# Design review: a minibinder against a bacterial peptidase A2 domain-containing protein

Target sequence: MAKTQRFAFTEGYDTFGVPDALPKLPLTLTYRNSSVDVSGLLDTGASVNVLPYTVGIQLGAIWEEQTTSVILAGNLAPVEARGLLVSAQIGSFEPVRLVFAWCLSDDVPLLLGRMNFFLEFDVCFYRADLAFEVHSKKE

Starting binder sequence: MKRYTFDFEGYRIEAYVDEDDPNIYIADVYDAETDEYVTSYEFDVSDNKIFEQFYDLAAELHGYEYYPETEEALDRAAQLMIGVLAGPEAQQ

All structures and outcomes here are model predictions, not experimental results.

## 1. Phe51 and Ala78

The first variant puts glutamine in place of Phe51, in the binder's first helix, and isoleucine in place of Ala78, in its second. Phe51 rests against target Leu85 and Arg97, and Ala78 against target Leu84 and Leu85.

In this variant, the binder's predicted hold on the target is far weaker, and the starting design remains the current lead. No reliable binding arrangement emerges. Glutamine may be too polar for the patch around target Leu85, or isoleucine too bulky, but the two effects cannot be separated.

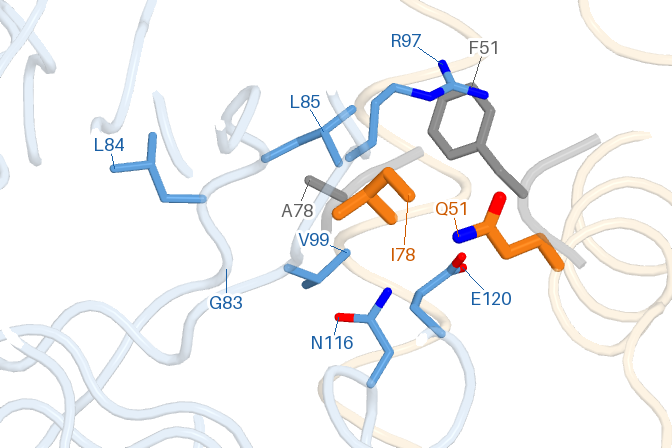
Glutamine in place of Phe51 and isoleucine in place of Ala78, with old side chains gray, new ones orange, and target residues including Leu84, Leu85 and Arg97 blue. Each close-up shows one of several predicted models, with close polar atoms joined by dashes; only those that persist from model to model count as bonds in the text.

## 2. Leu74

Methionine goes in place of Leu74, a second-helix residue that touches target Leu85.

The binder with methionine is predicted to be comparable to the current lead, and the edit is not kept. Met74 retains that contact and also reaches target Arg97. One flexible nonpolar side chain seems to serve about as well as the other.

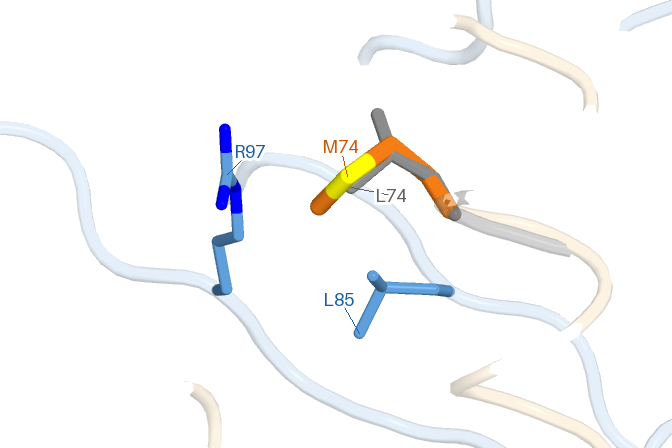
Methionine in place of Leu74, with target Leu85 and Arg97.

## 3. Phe8 and Asp75

This variant has methionine in place of Phe8, a first-strand residue that grazes target Thr68, and asparagine in place of Asp75. From the second helix, Asp75 hydrogen-bonds to target Tyr31 and forms a salt bridge with target Arg32.

Should the binder carry both edits, its affinity is expected to hold steady; neither is adopted. Met8 stays peripheral, while Asn75 gives up both polar interactions. Elsewhere, binder Tyr4 gains a hydrogen bond to the backbone of target Ile71, and binder Phe51 and Ala78 reach target Val99, which may compensate.

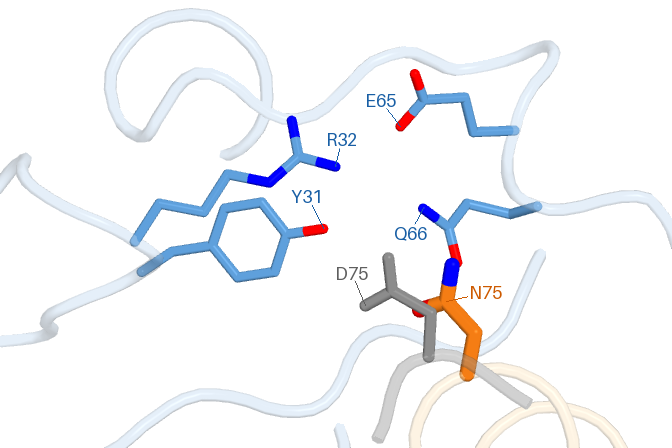
Asparagine in place of Asp75, with target Tyr31, Arg32, Glu65 and Gln66.

## 4. Ala86

The edit is tryptophan in place of Ala86, which meets target Val48 from late in the second helix.

Taken on its own, it appears to disfavor binding in the model and is dropped. Trp86 touches target Val48, Val70, Leu72, Ala81 and Ala101. That wider nonpolar contact does not explain the loss, though so large a ring may be hard to accommodate.

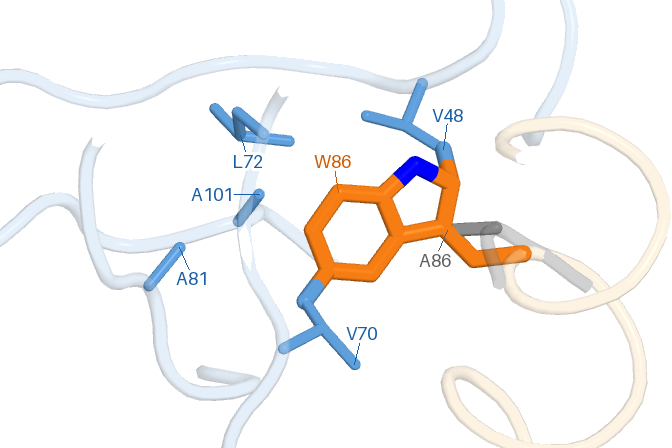
Tryptophan in place of Ala86, with target Val48, Val70, Leu72, Ala81 and Ala101.

## 5. Tyr4 and Gly83

Phenylalanine goes in place of Tyr4, and lysine in place of Gly83. On the binder's first strand, Tyr4 hydrogen-bonds to the backbone of target Ser69 and lies against target Val70, which Gly83 just brushes from the second helix.

The prediction is a worse binder, so both edits are set aside. Phe4 lacks the hydroxyl and loses the hydrogen bond. Lys83 bonds to target Thr68 and the Ser69 backbone, but binder Phe6 loses its contact with Thr68, and binder Gln79 its bond to that residue's backbone. Either edit could be responsible.

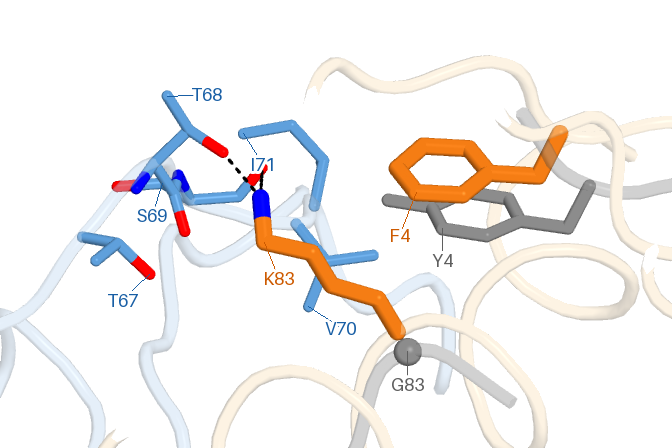
Phenylalanine in place of Tyr4 and lysine in place of Gly83, with target Thr67 through Ile71.

## 6. Glu52 and Glu71

The binder receives aspartate in place of Glu52 and tyrosine in place of Glu71. Glu52, in the first helix, has no lasting contact with the target; Glu71, in the second, forms a salt bridge with target Arg32.

In this variant, the modelled hold on the target is stronger, and both edits enter the current lead. Tyr71 lies against target Arg32 and adds a hydrogen bond to target Asn33, while Asp52 stays off the interface. An aromatic ring can pair well with arginine, offering a plausible explanation, but neither edit is tested alone.

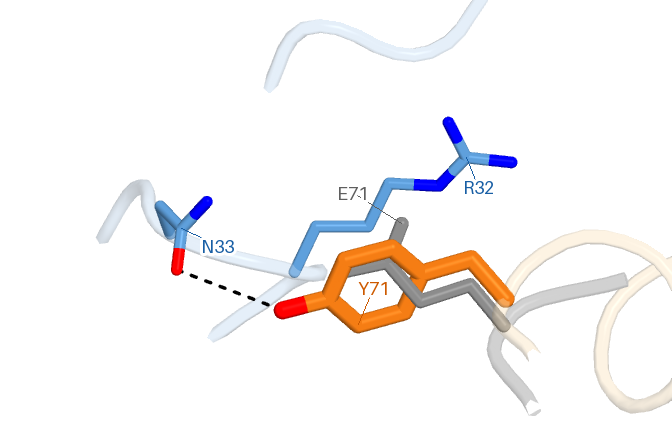
Tyrosine in place of Glu71, with target Arg32 and Asn33.

## 7. Ile82 and Glu89

The edits are glutamine in place of Ile82 and aspartate in place of Glu89. In the current lead, Ile82 extends from the second helix to target Val48, Gly83, Val99 and Ala101. Glu89, in the binder's tail, has no consistent partner.

The binder with this pair is predicted to be far weaker, and the pair is discarded. The model cannot place it with confidence. A polar amide in a nonpolar hollow is a likely cause, although Asp89 may contribute.

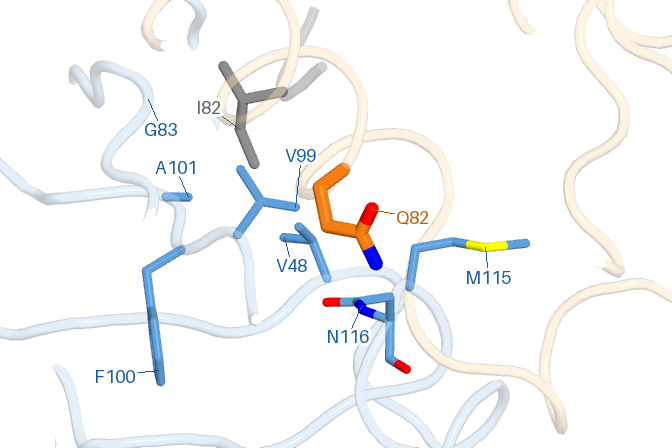
Glutamine in place of Ile82, laid onto the earlier design's pose, with target residues including Val48, Val99 and Ala101.

## 8. Glu69

Serine goes in place of Glu69, a binder loop residue with no persistent target contact in the current lead.

Should the binder carry this serine, its computed affinity falls sharply, so glutamate stays. Ser69 also finds no partner, leaving the loss unexplained by direct contacts. Glu69 does pair with target Arg97 in the starting design, so its negative charge may matter.

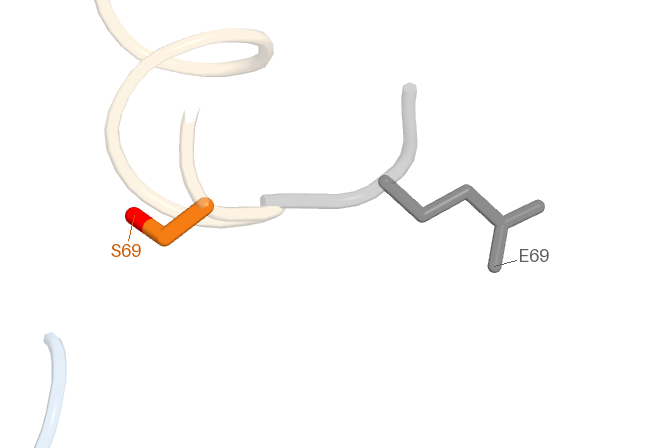
Serine in place of Glu69, with the old binder laid onto the new pose and no target residue close enough to draw.

## 9. Leu74

This variant has glutamate in place of Leu74, which in the current lead only skims target Leu85 and Arg97.

By itself, the edit appears neutral for predicted binding and is not carried forward. Glu74 makes only slight contact with target Leu85, so the position may be exposed enough in this design to tolerate a charge.

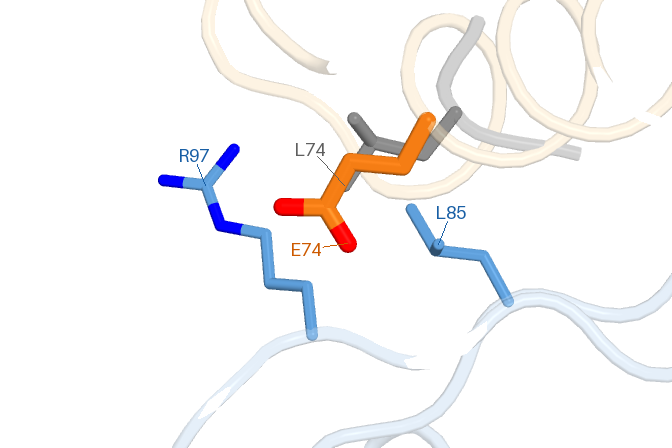
Glutamate in place of Leu74, with target Leu85 and Arg97.

## 10. Asp7

Glutamine goes in place of Asp7, a first-strand residue in glancing contact with target Thr68.

The model points to a worse binder, and aspartate is retained. Gln7 touches the same threonine just as lightly, so the contacts offer no explanation.

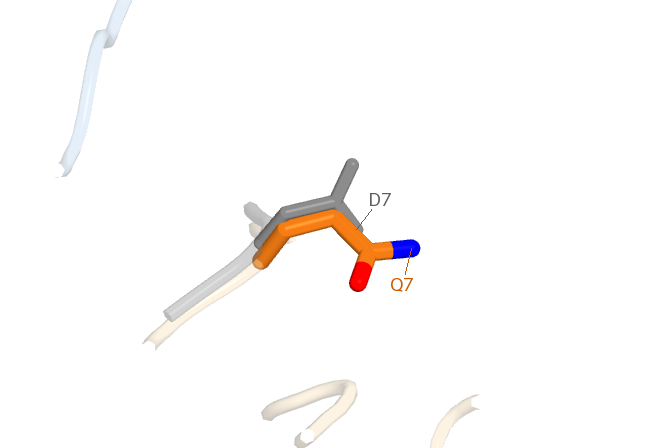
Glutamine in place of Asp7, with no target residue near enough to show.

## 11. Gln79 and Ala90

The edits are isoleucine in place of Gln79 and glutamate in place of Ala90. Gln79, in the second helix, hydrogen-bonds to target Gln66 and the backbone of target Gly83, and touches target Thr68. Ala90, in the tail, brushes target Ser47, Ala73 and Gly74.

In this variant, the predicted hold is far weaker, and neither edit is kept. The complex has no dependable modelled arrangement. Isoleucine cannot make the amide's hydrogen bonds, which could explain the loss, but the charge on Glu90 cannot be ruled out.

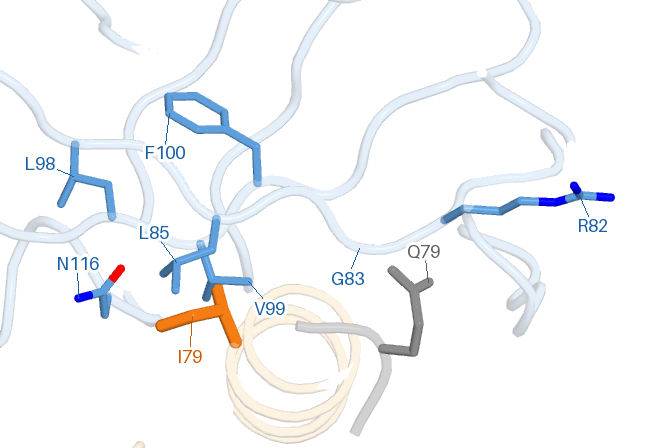
Isoleucine in place of Gln79, laid onto the earlier design's pose, with target residues including Arg82, Gly83 and Leu85.

## 12. Val45

Isoleucine goes in place of Val45, a binder loop residue resting on target Leu119.

The binder with isoleucine is predicted to be stronger and becomes the current lead. Ile45 spans target Met115 and Leu119, so its extra carbon probably covers this nonpolar patch more fully. The tail may help too: binder Glu89 gains a hydrogen bond to target Ser47, and binder Gln91 pairs backbone to backbone with target Ile71.

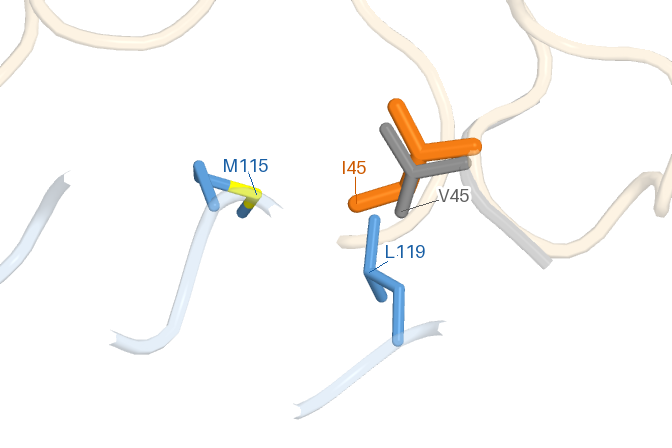
Isoleucine in place of Val45, with target Met115 and Leu119.

## 13. Gly83

Here lysine in place of binder Gly83 is the only edit. The glycine makes marginal contact with target Val70.

Should the binder carry this lysine, its affinity is expected to fall steeply, and the edit is rejected. Lys83 lies against target Thr68 and bonds to the Ser69 backbone, while binder Phe6 and Asp7 lose their contacts with Thr68. Binder Tyr71 also loses its bond to target Asn33. The long side chain appears to displace the binder's first strand from the target loop.

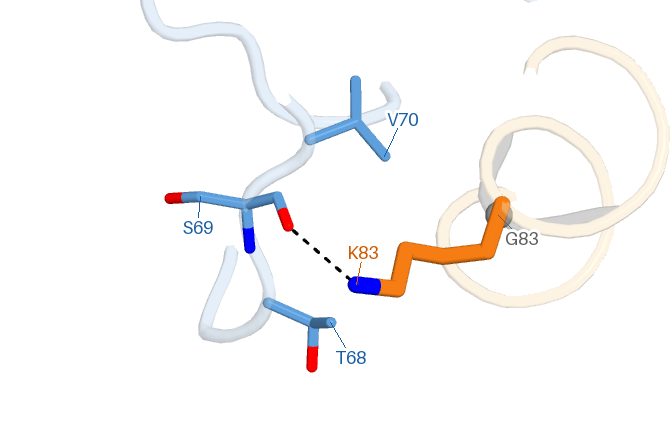
Lysine in place of binder Gly83, with target Thr68, Ser69 and Val70.

## 14. Lys49 and Gly83

This variant combines glutamate in place of Lys49, a binder loop residue without a regular target partner, with lysine in place of Gly83, near target Val70.

Taken together, the edits appear to disfavor binding heavily in the model, and both are dropped. Binder Glu49 and Asp52 form salt bridges with target Arg97, while binder Glu69 loses its own. Lys83 again meets target Thr68 as binder Phe6 and Asp7 let go, suggesting that the new charge pairs cannot offset crowding there.

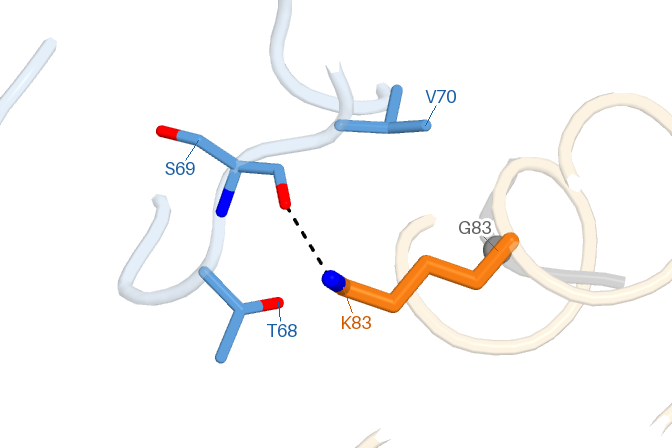
Lysine in place of binder Gly83 in the paired variant, with target Thr68, Ser69 and Val70.

## 15. Asp75

Threonine goes in place of Asp75. In the current lead, this aspartate hydrogen-bonds to target Tyr31, pairs with Arg32, touches Gln66 and sits near the like-charged Glu65.

The prediction is a far worse binder, so aspartate stays. No trustworthy pose is available to inspect. Asparagine is tolerated in variant 3, albeit in an earlier design and with a second edit, so lost charge is probably not the whole reason. Threonine's branching next to the backbone may suit this helix poorly.

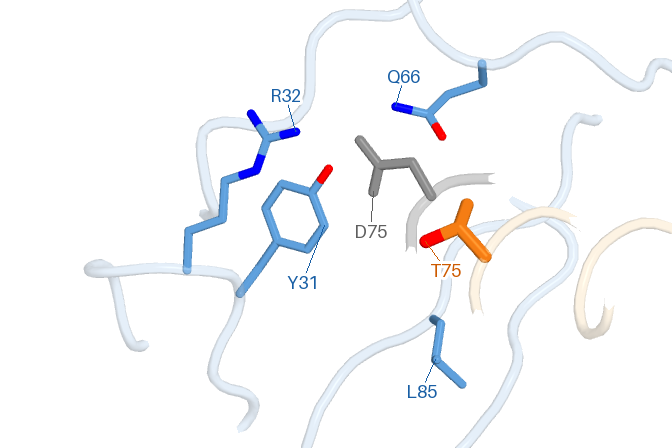
Threonine in place of Asp75, with target Tyr31, Arg32, Gln66 and Leu85.

## 16. Ala15

The edit is valine in place of Ala15, which sits on the binder's second strand without sustained target contact.

In the valine variant, the computed hold is weaker, and alanine is kept. Val15 also stays off the interface, yet binder Ile45, Asp75 and Ala78 lose contact with target Leu119, Gln66 and Leu84, respectively. Added bulk may shift the fold that positions them.

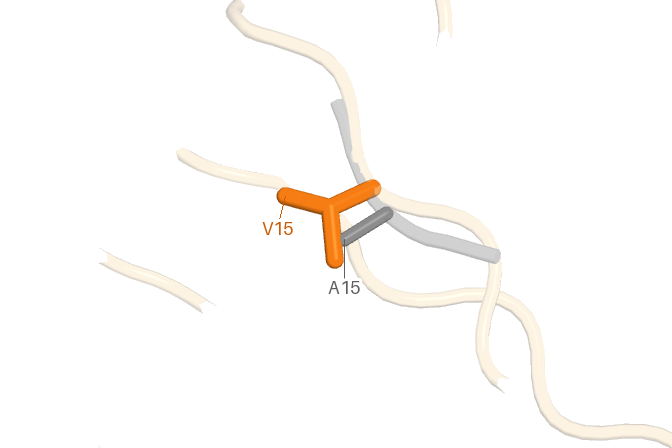
Valine in place of Ala15, with no target residue within drawing range.

## 17. Leu74

Glutamate in place of Leu74 returns, now in a binder carrying Ile45, where the leucine sits against target Leu85.

The binder with glutamate is predicted to be weaker than the current lead, which stands. Glu74 still touches target Leu85, but binder Glu69 loses its salt bridge to target Arg97, and binder Phe6 leaves target Thr68. Leu74 is more engaged here than in the design behind variant 9, which may explain why a charge now has a cost.

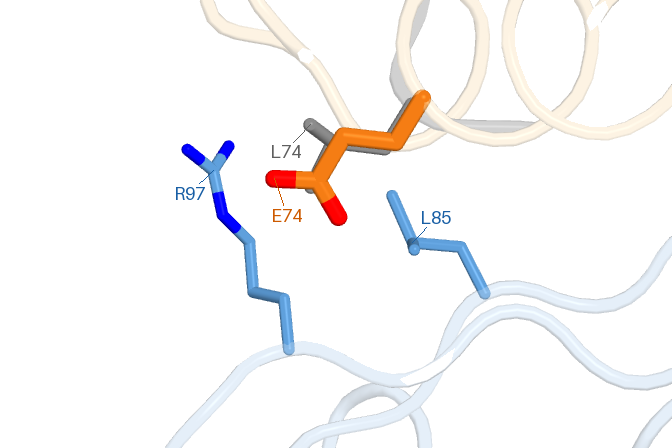
Glutamate in place of Leu74, shown with target Leu85 and Arg97.

## 18. Ala59

Glutamine goes in place of Ala59, a first-helix residue that does not steadily engage the target.

Should the binder carry this glutamine, its predicted affinity falls a long way, and the edit is not taken. Gln59 gains no target partner, while binder Asp7, Glu89 and Gln91 lose hydrogen bonds to target Thr68, Ser47 and Ile71, respectively. The effect is presumably indirect, perhaps through the binder's internal packing.

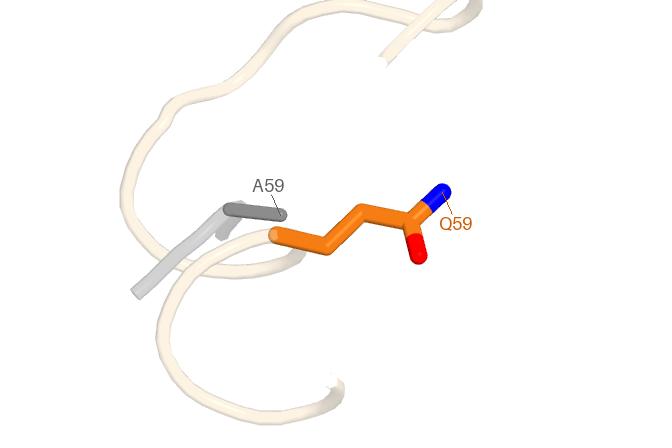
Glutamine in place of Ala59, with no target residue close enough to appear.

## The resulting design and what the target wants

The best design is variant 12, which carries Ile45, Asp52 and Tyr71. It is predicted to bind far better than the starting design, and its interface is modelled with confidence.

Final binder sequence: MKRYTFDFEGYRIEAYVDEDDPNIYIADVYDAETDEYVTSYEFDISDNKIFDQFYDLAAELHGYEYYPETYEALDRAAQLMIGVLAGPEAQQ

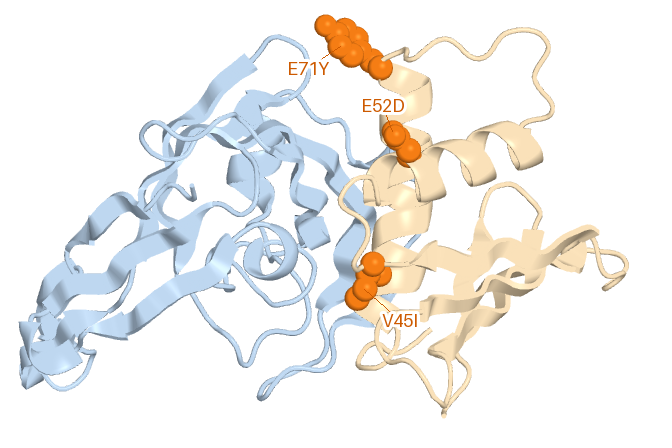
The whole final complex, with the target pale blue, the binder pale orange and the side chains that differ from the start as orange spheres.

The predictions favor a binder whose second helix presents a nonpolar face: Ala78 against target Leu84 and Leu85, Met81 against Val99, Ile82 against Gly83 and Ala101, and Ala86 against Val48. Binder Phe51 and Leu74 also cover target Leu85, with methionine tolerated at position 74 and glutamate unreliable. Binder Tyr25, Ile45 and Leu85 meet target Met115, and isoleucine over valine at position 45 is the only gain traced to a single edit.

Around this core, the favored design places polar groups against matching partners. Binder Gln79 bonds to target Gln66 and nearby backbone, and binder Asp75 engages target Tyr31 and Arg32, though asparagine appears acceptable there. Binder Tyr71, favored together with Asp52, meets target Arg32 and Asn33. Binder Glu69 and Glu89 supply negative charges for target Arg97 and Arg114.

The predictions also favor keeping binder Gly83 and Ala86 small, along with Ala15 and Ala59 away from the interface. They argue against threonine at position 75, serine at 69 and glutamine at 7. On the less certain evidence of paired edits, they discourage polar residues at 51 and 82, bulk at 78 and a nonpolar residue at 79. New contacts alone are a poor guide to predicted binding, especially when they come at the expense of existing ones around target Thr68.